Student: The target is a DUF1330 domain-containing protein from Pseudomonadota, possibly a single domain of it: MSDKVYVIANFEISNSEEFRNYEKGFFGILKKHGGEFITFDDTPEKIEGEELKGRVAMWTFNSKNEFDSWYNDEEYQKLSKDHRHPNSVMHNLSVIKSLG

The starting design is a 93-residue minibinder: NEEEEKEELIIEFLLEIVEERFSELEEEIEEEIKAMGLNEKQAEEIYEQLEKLRNFLKYLIEDADGDEEEEEEFLENAFEFLAQMVLRAVRNN

Predicted complex (target, then binder):
Amino acid sequence: MSDKVYVIANFEISNSEEFRNYEKGFFGILKKHGGEFITFDDTPEKIEGEELKGRVAMWTFNSKNEFDSWYNDEEYQKLSKDHRHPNSVMHNLSVIKSLG
Amino acid sequence: NEEEEKEELIIEFLLEIVEERFSELEEEIEEEIKAMGLNEKQAEEIYEQLEKLRNFLKYLIEDADGDEEEEEEFLENAFEFLAQMVLRAVRNN
């Protein structure tokens, strides 16, 4: 059984030019914590249920511990507070256990 | 002015890096597509993903305002993850 966790985010970007600063810094901090980027989609297609709004992005960490170290990283929190929070609406940010 | 001219030069430099990296990635993807035996539709979808990522990176560098080394580091980190995303799509298609 894998200790890997998946992170899924669905959010709307309200100010793309300022949100860009979050995007530029995101990958370096992901690398710092051993994360892996899976995908993003700006126009997810609804098949059933409530419509996702805006971007869906997915990434992973080797365990919940690495997720916690990433999320509680002061560098990440500052990046997020300065550039993500004021320039987006977070609809869902969840961590999901892996079965394999 | 001098500041604006400096920023334009950095952006031009980063654009050259983007095009060089994507040219190399395109060659690798073409080899993987052949090795995996992907059909025309599957290959077209991969190339569409690649173009979307190229445009995303170009978007990220449009208003570079750090020093050249800092902006290059941001670009290299982003490219590393996005390239792996496309390569996995070829291998799992």
């Amino acid at each position: 059984m894998s200790d890997k966790v998946y992170v899924i985010a669905n959010f709307e970007i309200s100010n793309s030019e300022e949100f860009r600063n979050y995007e530029k810094g995101f990958f370096g901090i992901l690398k710092k914590h051993g994360g892996e980027f899976i995908t993003f989609d700006d126009t997810p297609e609804k098949i059933e249920g409530e419509e996702l709004k805006g971007r869906v992005a997915m990434w992973t960490f080797n365990s919940k511990n690495e997720f916690d170290s990433w999320y509680n990283d002061e560098e990440y929190q500052k990046l997020s507070k300065d550039h993500r929070h004021p320039n987006s609406v977070m609809h869902n940010l969840s961590v999901i256990k892996s079965l394999g | 002015n001098e500041e604006e001219e400096k920023e334009e030069l950095i952006i031009e430099f980063l654009l050259e890096i983007v095009e060089e990296r994507f040219s190399e990635l395109e060659e690798e993807i073409e080899e993987e597509i052949k090795a995996m035996g992907l059909n025309e539709k599957q290959a077209e979808e991969i190339y569409e993903q690649l173009e979307k990522l190229r445009n995303f990176l170009k978007y990220l560098i449009e208003d570079a305002d750090g020093d050249e080394e800092e902006e290059e580091e941001f670009l290299e980190n982003a490219f590393e993850f996005l390239a792996q995303m496309v390569l996995r799509a070829v291998r799992n298609n």

Where do they meet?

Tutor: The binder's second and third helices cover a helical stretch of the target, including Arg20, Lys24, Phe27 and Lys31, and strand residues including Glu36, Phe37, Ile38 and Phe40. Every structure and binding effect here is computed, not measured. Each design is compared with the best so far, the parent sequence.

Student: What does Glu80→Gln do in the binder's third helix?

Tutor: Predicted binding is about the same. A salt bridge with target Lys31 becomes a hydrogen bond, so the charge seems dispensable.

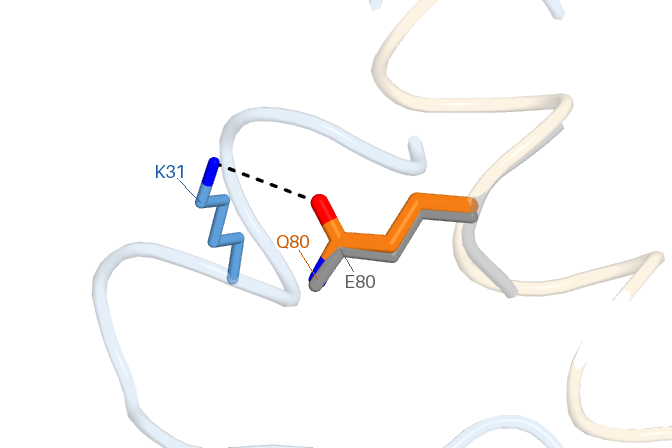
Glu80→Gln beside target Lys31, with the old side chain gray, the new one orange and target residues blue. In every panel, a dashed line is a polar contact in that particular model; the text goes by what most predictions agree on, which may be fewer bonds.

Student: And Glu80→Asp?

Tutor: It is predicted to leave binding essentially unchanged. The shorter acid loses steady contact with target Lys31, suggesting that this bridge contributes little. Glu80 stays.

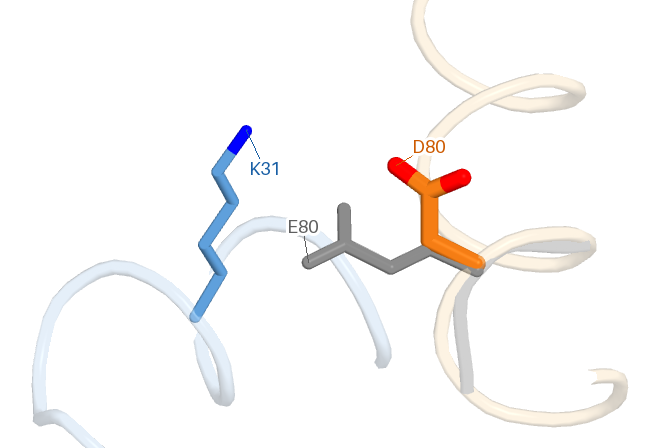
Glu80→Asp beside target Lys31.

Student: What about Phe74→Asp, in the same helix?

Tutor: That is predicted to boost binding, and it enters the parent sequence. Both side chains rest against target Lys24. A small polar group may suit that charged neighbor better than an aromatic ring, though no salt bridge appears.

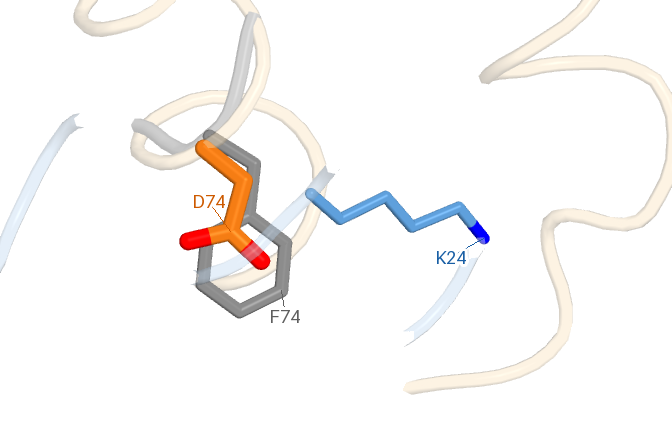
Phe74→Asp beside target Lys24.

Student: How do Glu40→Pro, Phe81→Val and Leu82→Phe fare together?

Tutor: They are predicted to boost binding, and all three join the parent sequence. In the third helix, Val81 keeps the target's Phe27, Lys31 and Phe37 but gives up Leu30 and Glu36, while Phe82 reaches target Phe27 as well as Phe37. Position 40, in the second helix, has no steady target contact either way.

Binder Phe56 also gains target Phe27, and binder Asn77 leaves that ring and hydrogen-bonds to target Lys31, while a few other contacts lapse. Moving the aromatic bulk may improve the fit, but no single edit can be credited.

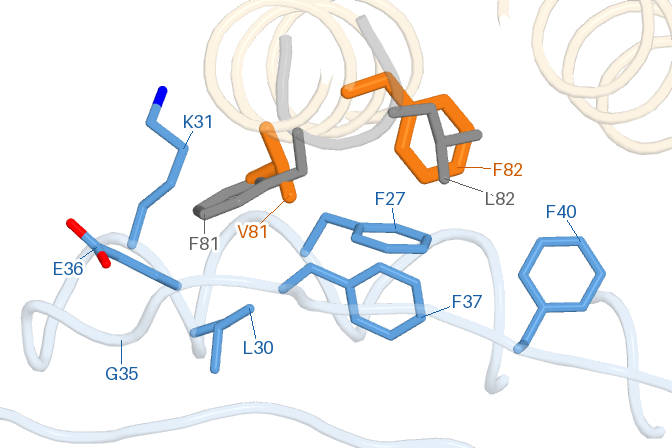
Phe81→Val and Leu82→Phe with target residues including Phe27, Lys31 and Phe37.

Student: What happens with Asp74→Asn?

Tutor: Binding is predicted to hold level. The neutral amide lies against target Lys24 as the acid does, so the earlier gain probably does not depend on charge. Asp74 remains.

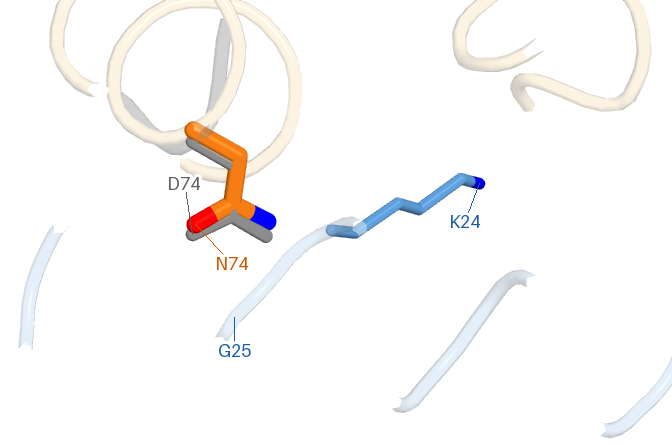
Asp74→Asn near target Lys24 and Gly25.

Student: And Asp63→Glu, in the loop after the second helix?

Tutor: The prediction is little change. Asp63 forms salt bridges with target Arg20 and Lys24. Glu63 loses these and approaches the like-charged target Glu17, but its backbone hydrogen-bonds to Lys24, perhaps compensating. Asp63 is kept.

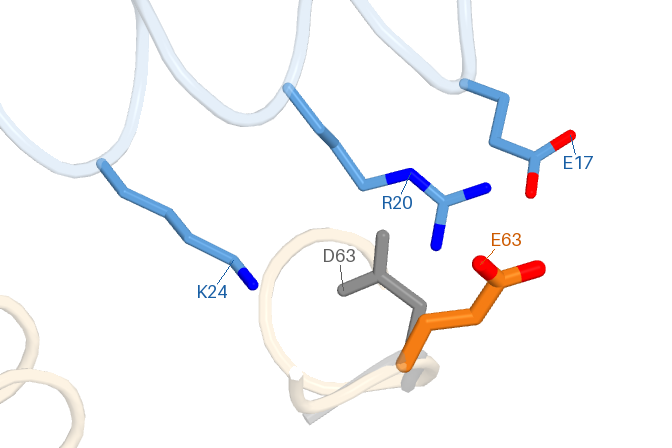
Asp63→Glu among target Glu17, Arg20 and Lys24.

Student: What does Glu26→Lys do in the first helix?

Tutor: It is predicted to diminish binding and is dropped. Neither residue steadily touches the target. Binder Tyr59 loses its hydrogen bond to the backbone of target Ser16, but the contacts offer no clear explanation.

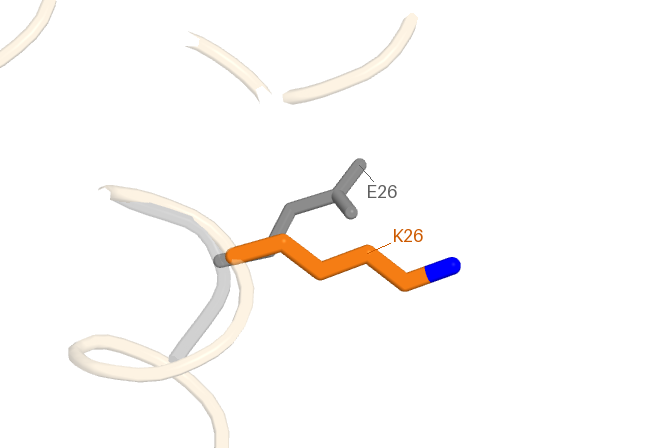
Glu26→Lys, with no target residue close enough to draw.

Student: How about Met85→Ile, in the third helix?

Tutor: This edit is predicted to diminish binding, so Met85 stays. Methionine reaches target Phe37 and Ile38, isoleucine only Phe37. The binder's Phe56 also loses target Phe27, and its Asn77 loses target Lys31. Branching near the backbone may unsettle the surrounding packing.

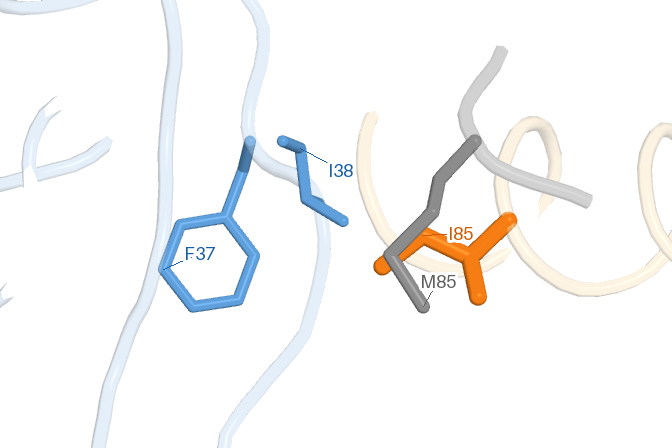
Met85→Ile beside target Phe37 and Ile38.

Student: What of Glu12→Ala, Asp63→Glu and Asp65→Ser combined?

Tutor: Predicted binding hardly moves, and the parent sequence stands. Position 12 in the first helix and 65 in the loop make no steady target contact before or after. Glu63 again nears target Glu17, but here keeps the salt bridge to target Arg20.

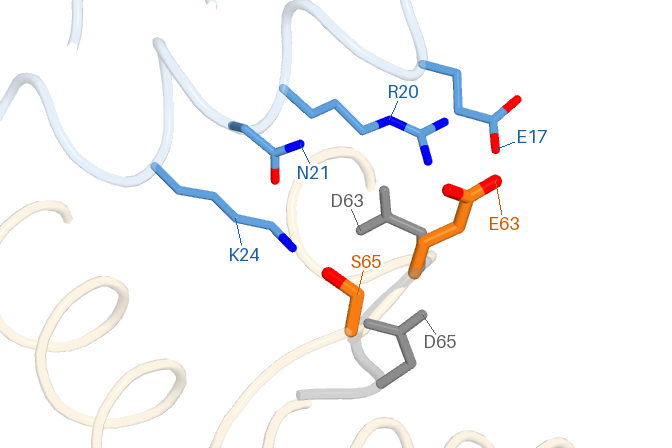
Asp63→Glu and Asp65→Ser near target Glu17, Arg20, Asn21 and Lys24.

Student: And Gln84→Lys, in the third helix?

Tutor: No appreciable change is predicted, and the edit is left out. Neither side chain engages the target. Binder Arg88 loses its packing against target Glu36 but keeps their salt bridge.

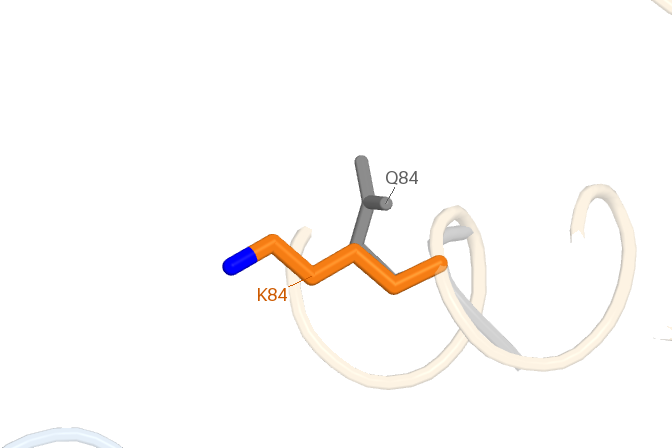
Gln84→Lys, with no target residue close enough to draw.

Student: What comes of Lys41→Ala, in the second helix?

Tutor: It is predicted to be roughly neutral for binding, consistent with neither residue having a lasting target contact. Lys41 remains.

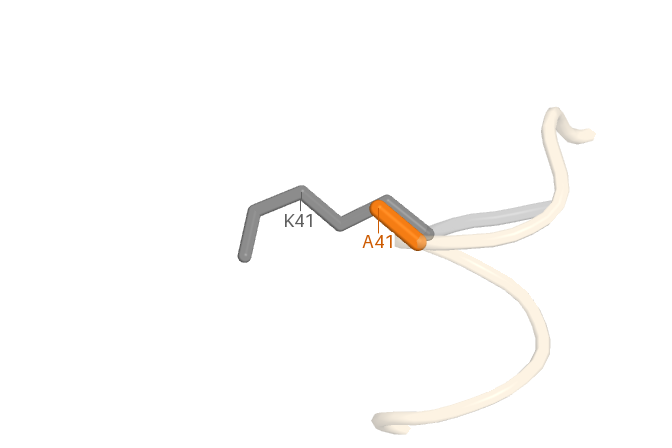
Lys41→Ala, with no target residue close enough to draw.

Student: How does Glu80→Ser compare?

Tutor: Binding is expected to stay much the same. Serine still touches target Lys31, with a hydrogen bond replacing the salt bridge. Glu80 is retained, though the position seems to accept varied polar residues.

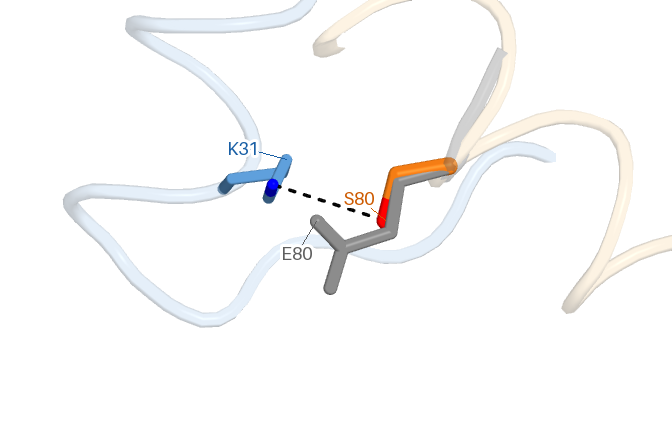
Glu80→Ser beside target Lys31.

Student: And Asn77→Thr, one helical turn earlier?

Tutor: That edit is predicted to diminish binding and is set aside. Asparagine lies against target Gly28 and Lys31 and hydrogen-bonds to the lysine, whereas threonine meets only target Phe27. The shorter, branched side chain probably cannot stand in for the amide.

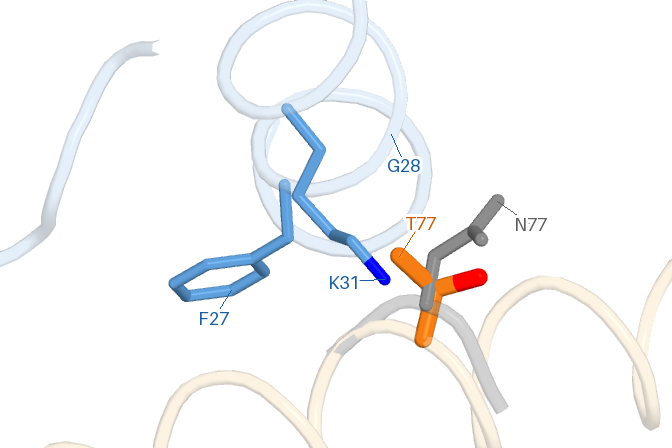
Asn77→Thr near target Phe27, Gly28 and Lys31.

Student: What about Asp63→Glu, Gln84→Lys and Met85→Ala together?

Tutor: They are predicted to leave binding about level, so none is adopted. Glu63 gives up the salt bridges for a backbone hydrogen bond to target Lys24, and Lys84 stays clear of the target. Ala85 keeps target Phe37 but loses Ile38, as isoleucine does. That loss alone therefore seems unlikely to explain isoleucine's result, although the accompanying edits blur the comparison.

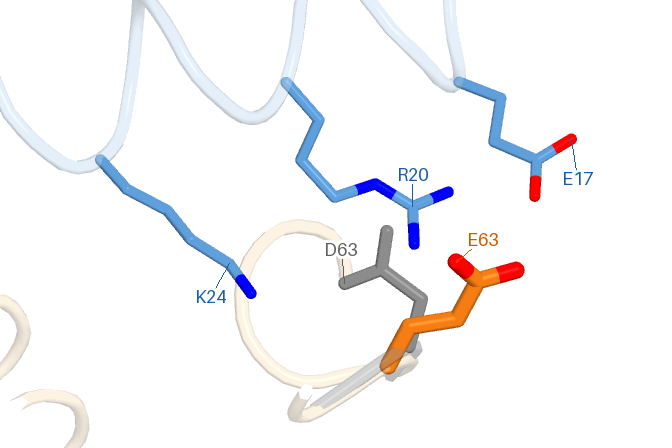
Asp63→Glu with target Glu17, Arg20 and Lys24.

Student: And Asp63→Glu with Asp74→Glu and Ala78→Val?

Tutor: The combination is predicted to diminish binding and is not kept. Glu63 sits near target Glu17 with no bond to Arg20 or Lys24. Glu74 still touches target Lys24, and Val78, like alanine, touches target Phe27, but binder Phe56 loses that ring. Since Asp63→Glu alone is neutral, extra bulk at 74 or 78 may be responsible, though neither is isolated.

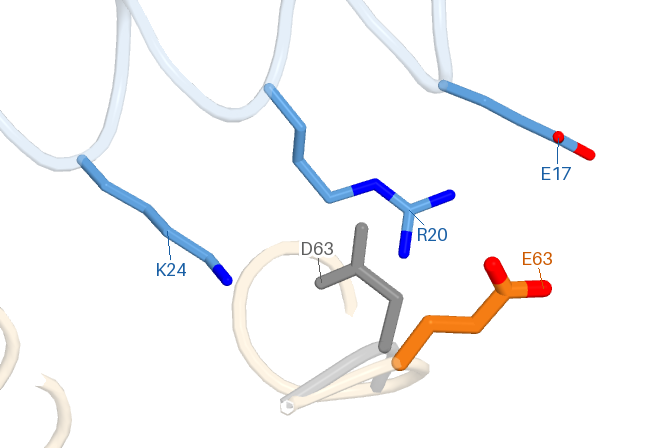
Asp63→Glu alongside target Glu17, Arg20 and Lys24.

Student: What does Leu60→Tyr do in the second helix?

Tutor: It is predicted to diminish binding sharply, so Leu60 stays. Leucine rests on target Glu23, and tyrosine reaches target Lys24 too, while binder Tyr59 loses its hydrogen bond to target Ser16. The large ring may crowd this spot despite the added contact.

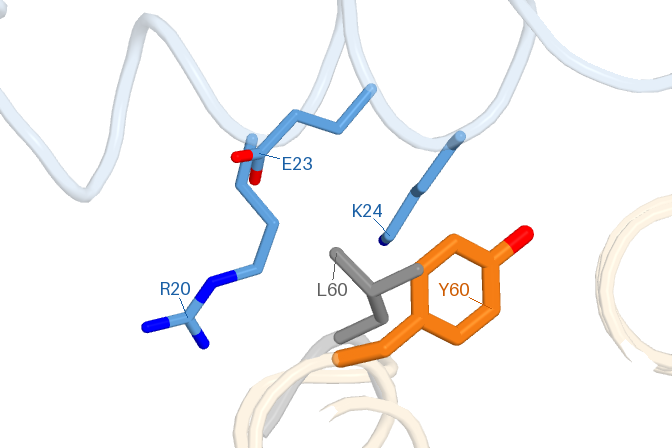
Leu60→Tyr near target Arg20, Glu23 and Lys24.

Student: Which design comes out best overall?

Tutor: The one carrying Glu40→Pro, Phe74→Asp, Phe81→Val and Leu82→Phe. Together these are predicted to boost binding greatly over the start, with a confidently modelled interface. Its sequence is: NEEEEKEELIIEFLLEIVEERFSELEEEIEEEIKAMGLNPKQAEEIYEQLEKLRNFLKYLIEDADGDEEEEEEDLENAFEVFAQMVLRAVRNN

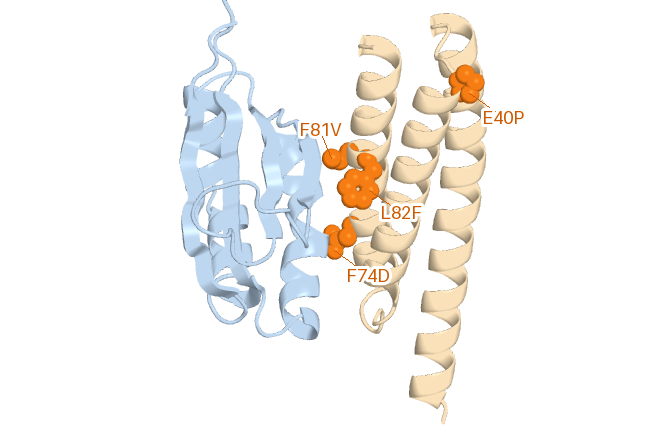
The final complex, with the target pale blue, the binder pale orange and side chains that differ from the start as orange spheres.

Student: So what does this target want from a binder?

Tutor: The predictions favor a hydrophobic center, with binder Phe56, Ala78, Val81, Phe82 and Met85 covering the target's Phe27, Phe37, Ile38 and Phe40. Around it, they favor leucine at 60, a small polar residue at 74 beside target Lys24, and asparagine at 77 for target Lys31.

The best model also pairs binder Asp63 with target Arg20 and Lys24, binder Glu71 with target Lys24, and binder Arg88 with target Glu36, while binder Tyr59 hydrogen-bonds to target Ser16 and Arg20. Position 63 tolerates either acid, and 80 several polar residues. The predictions argue against tyrosine at 60 above all, and against phenylalanine at 74, threonine at 77, isoleucine at 85 and lysine at 26.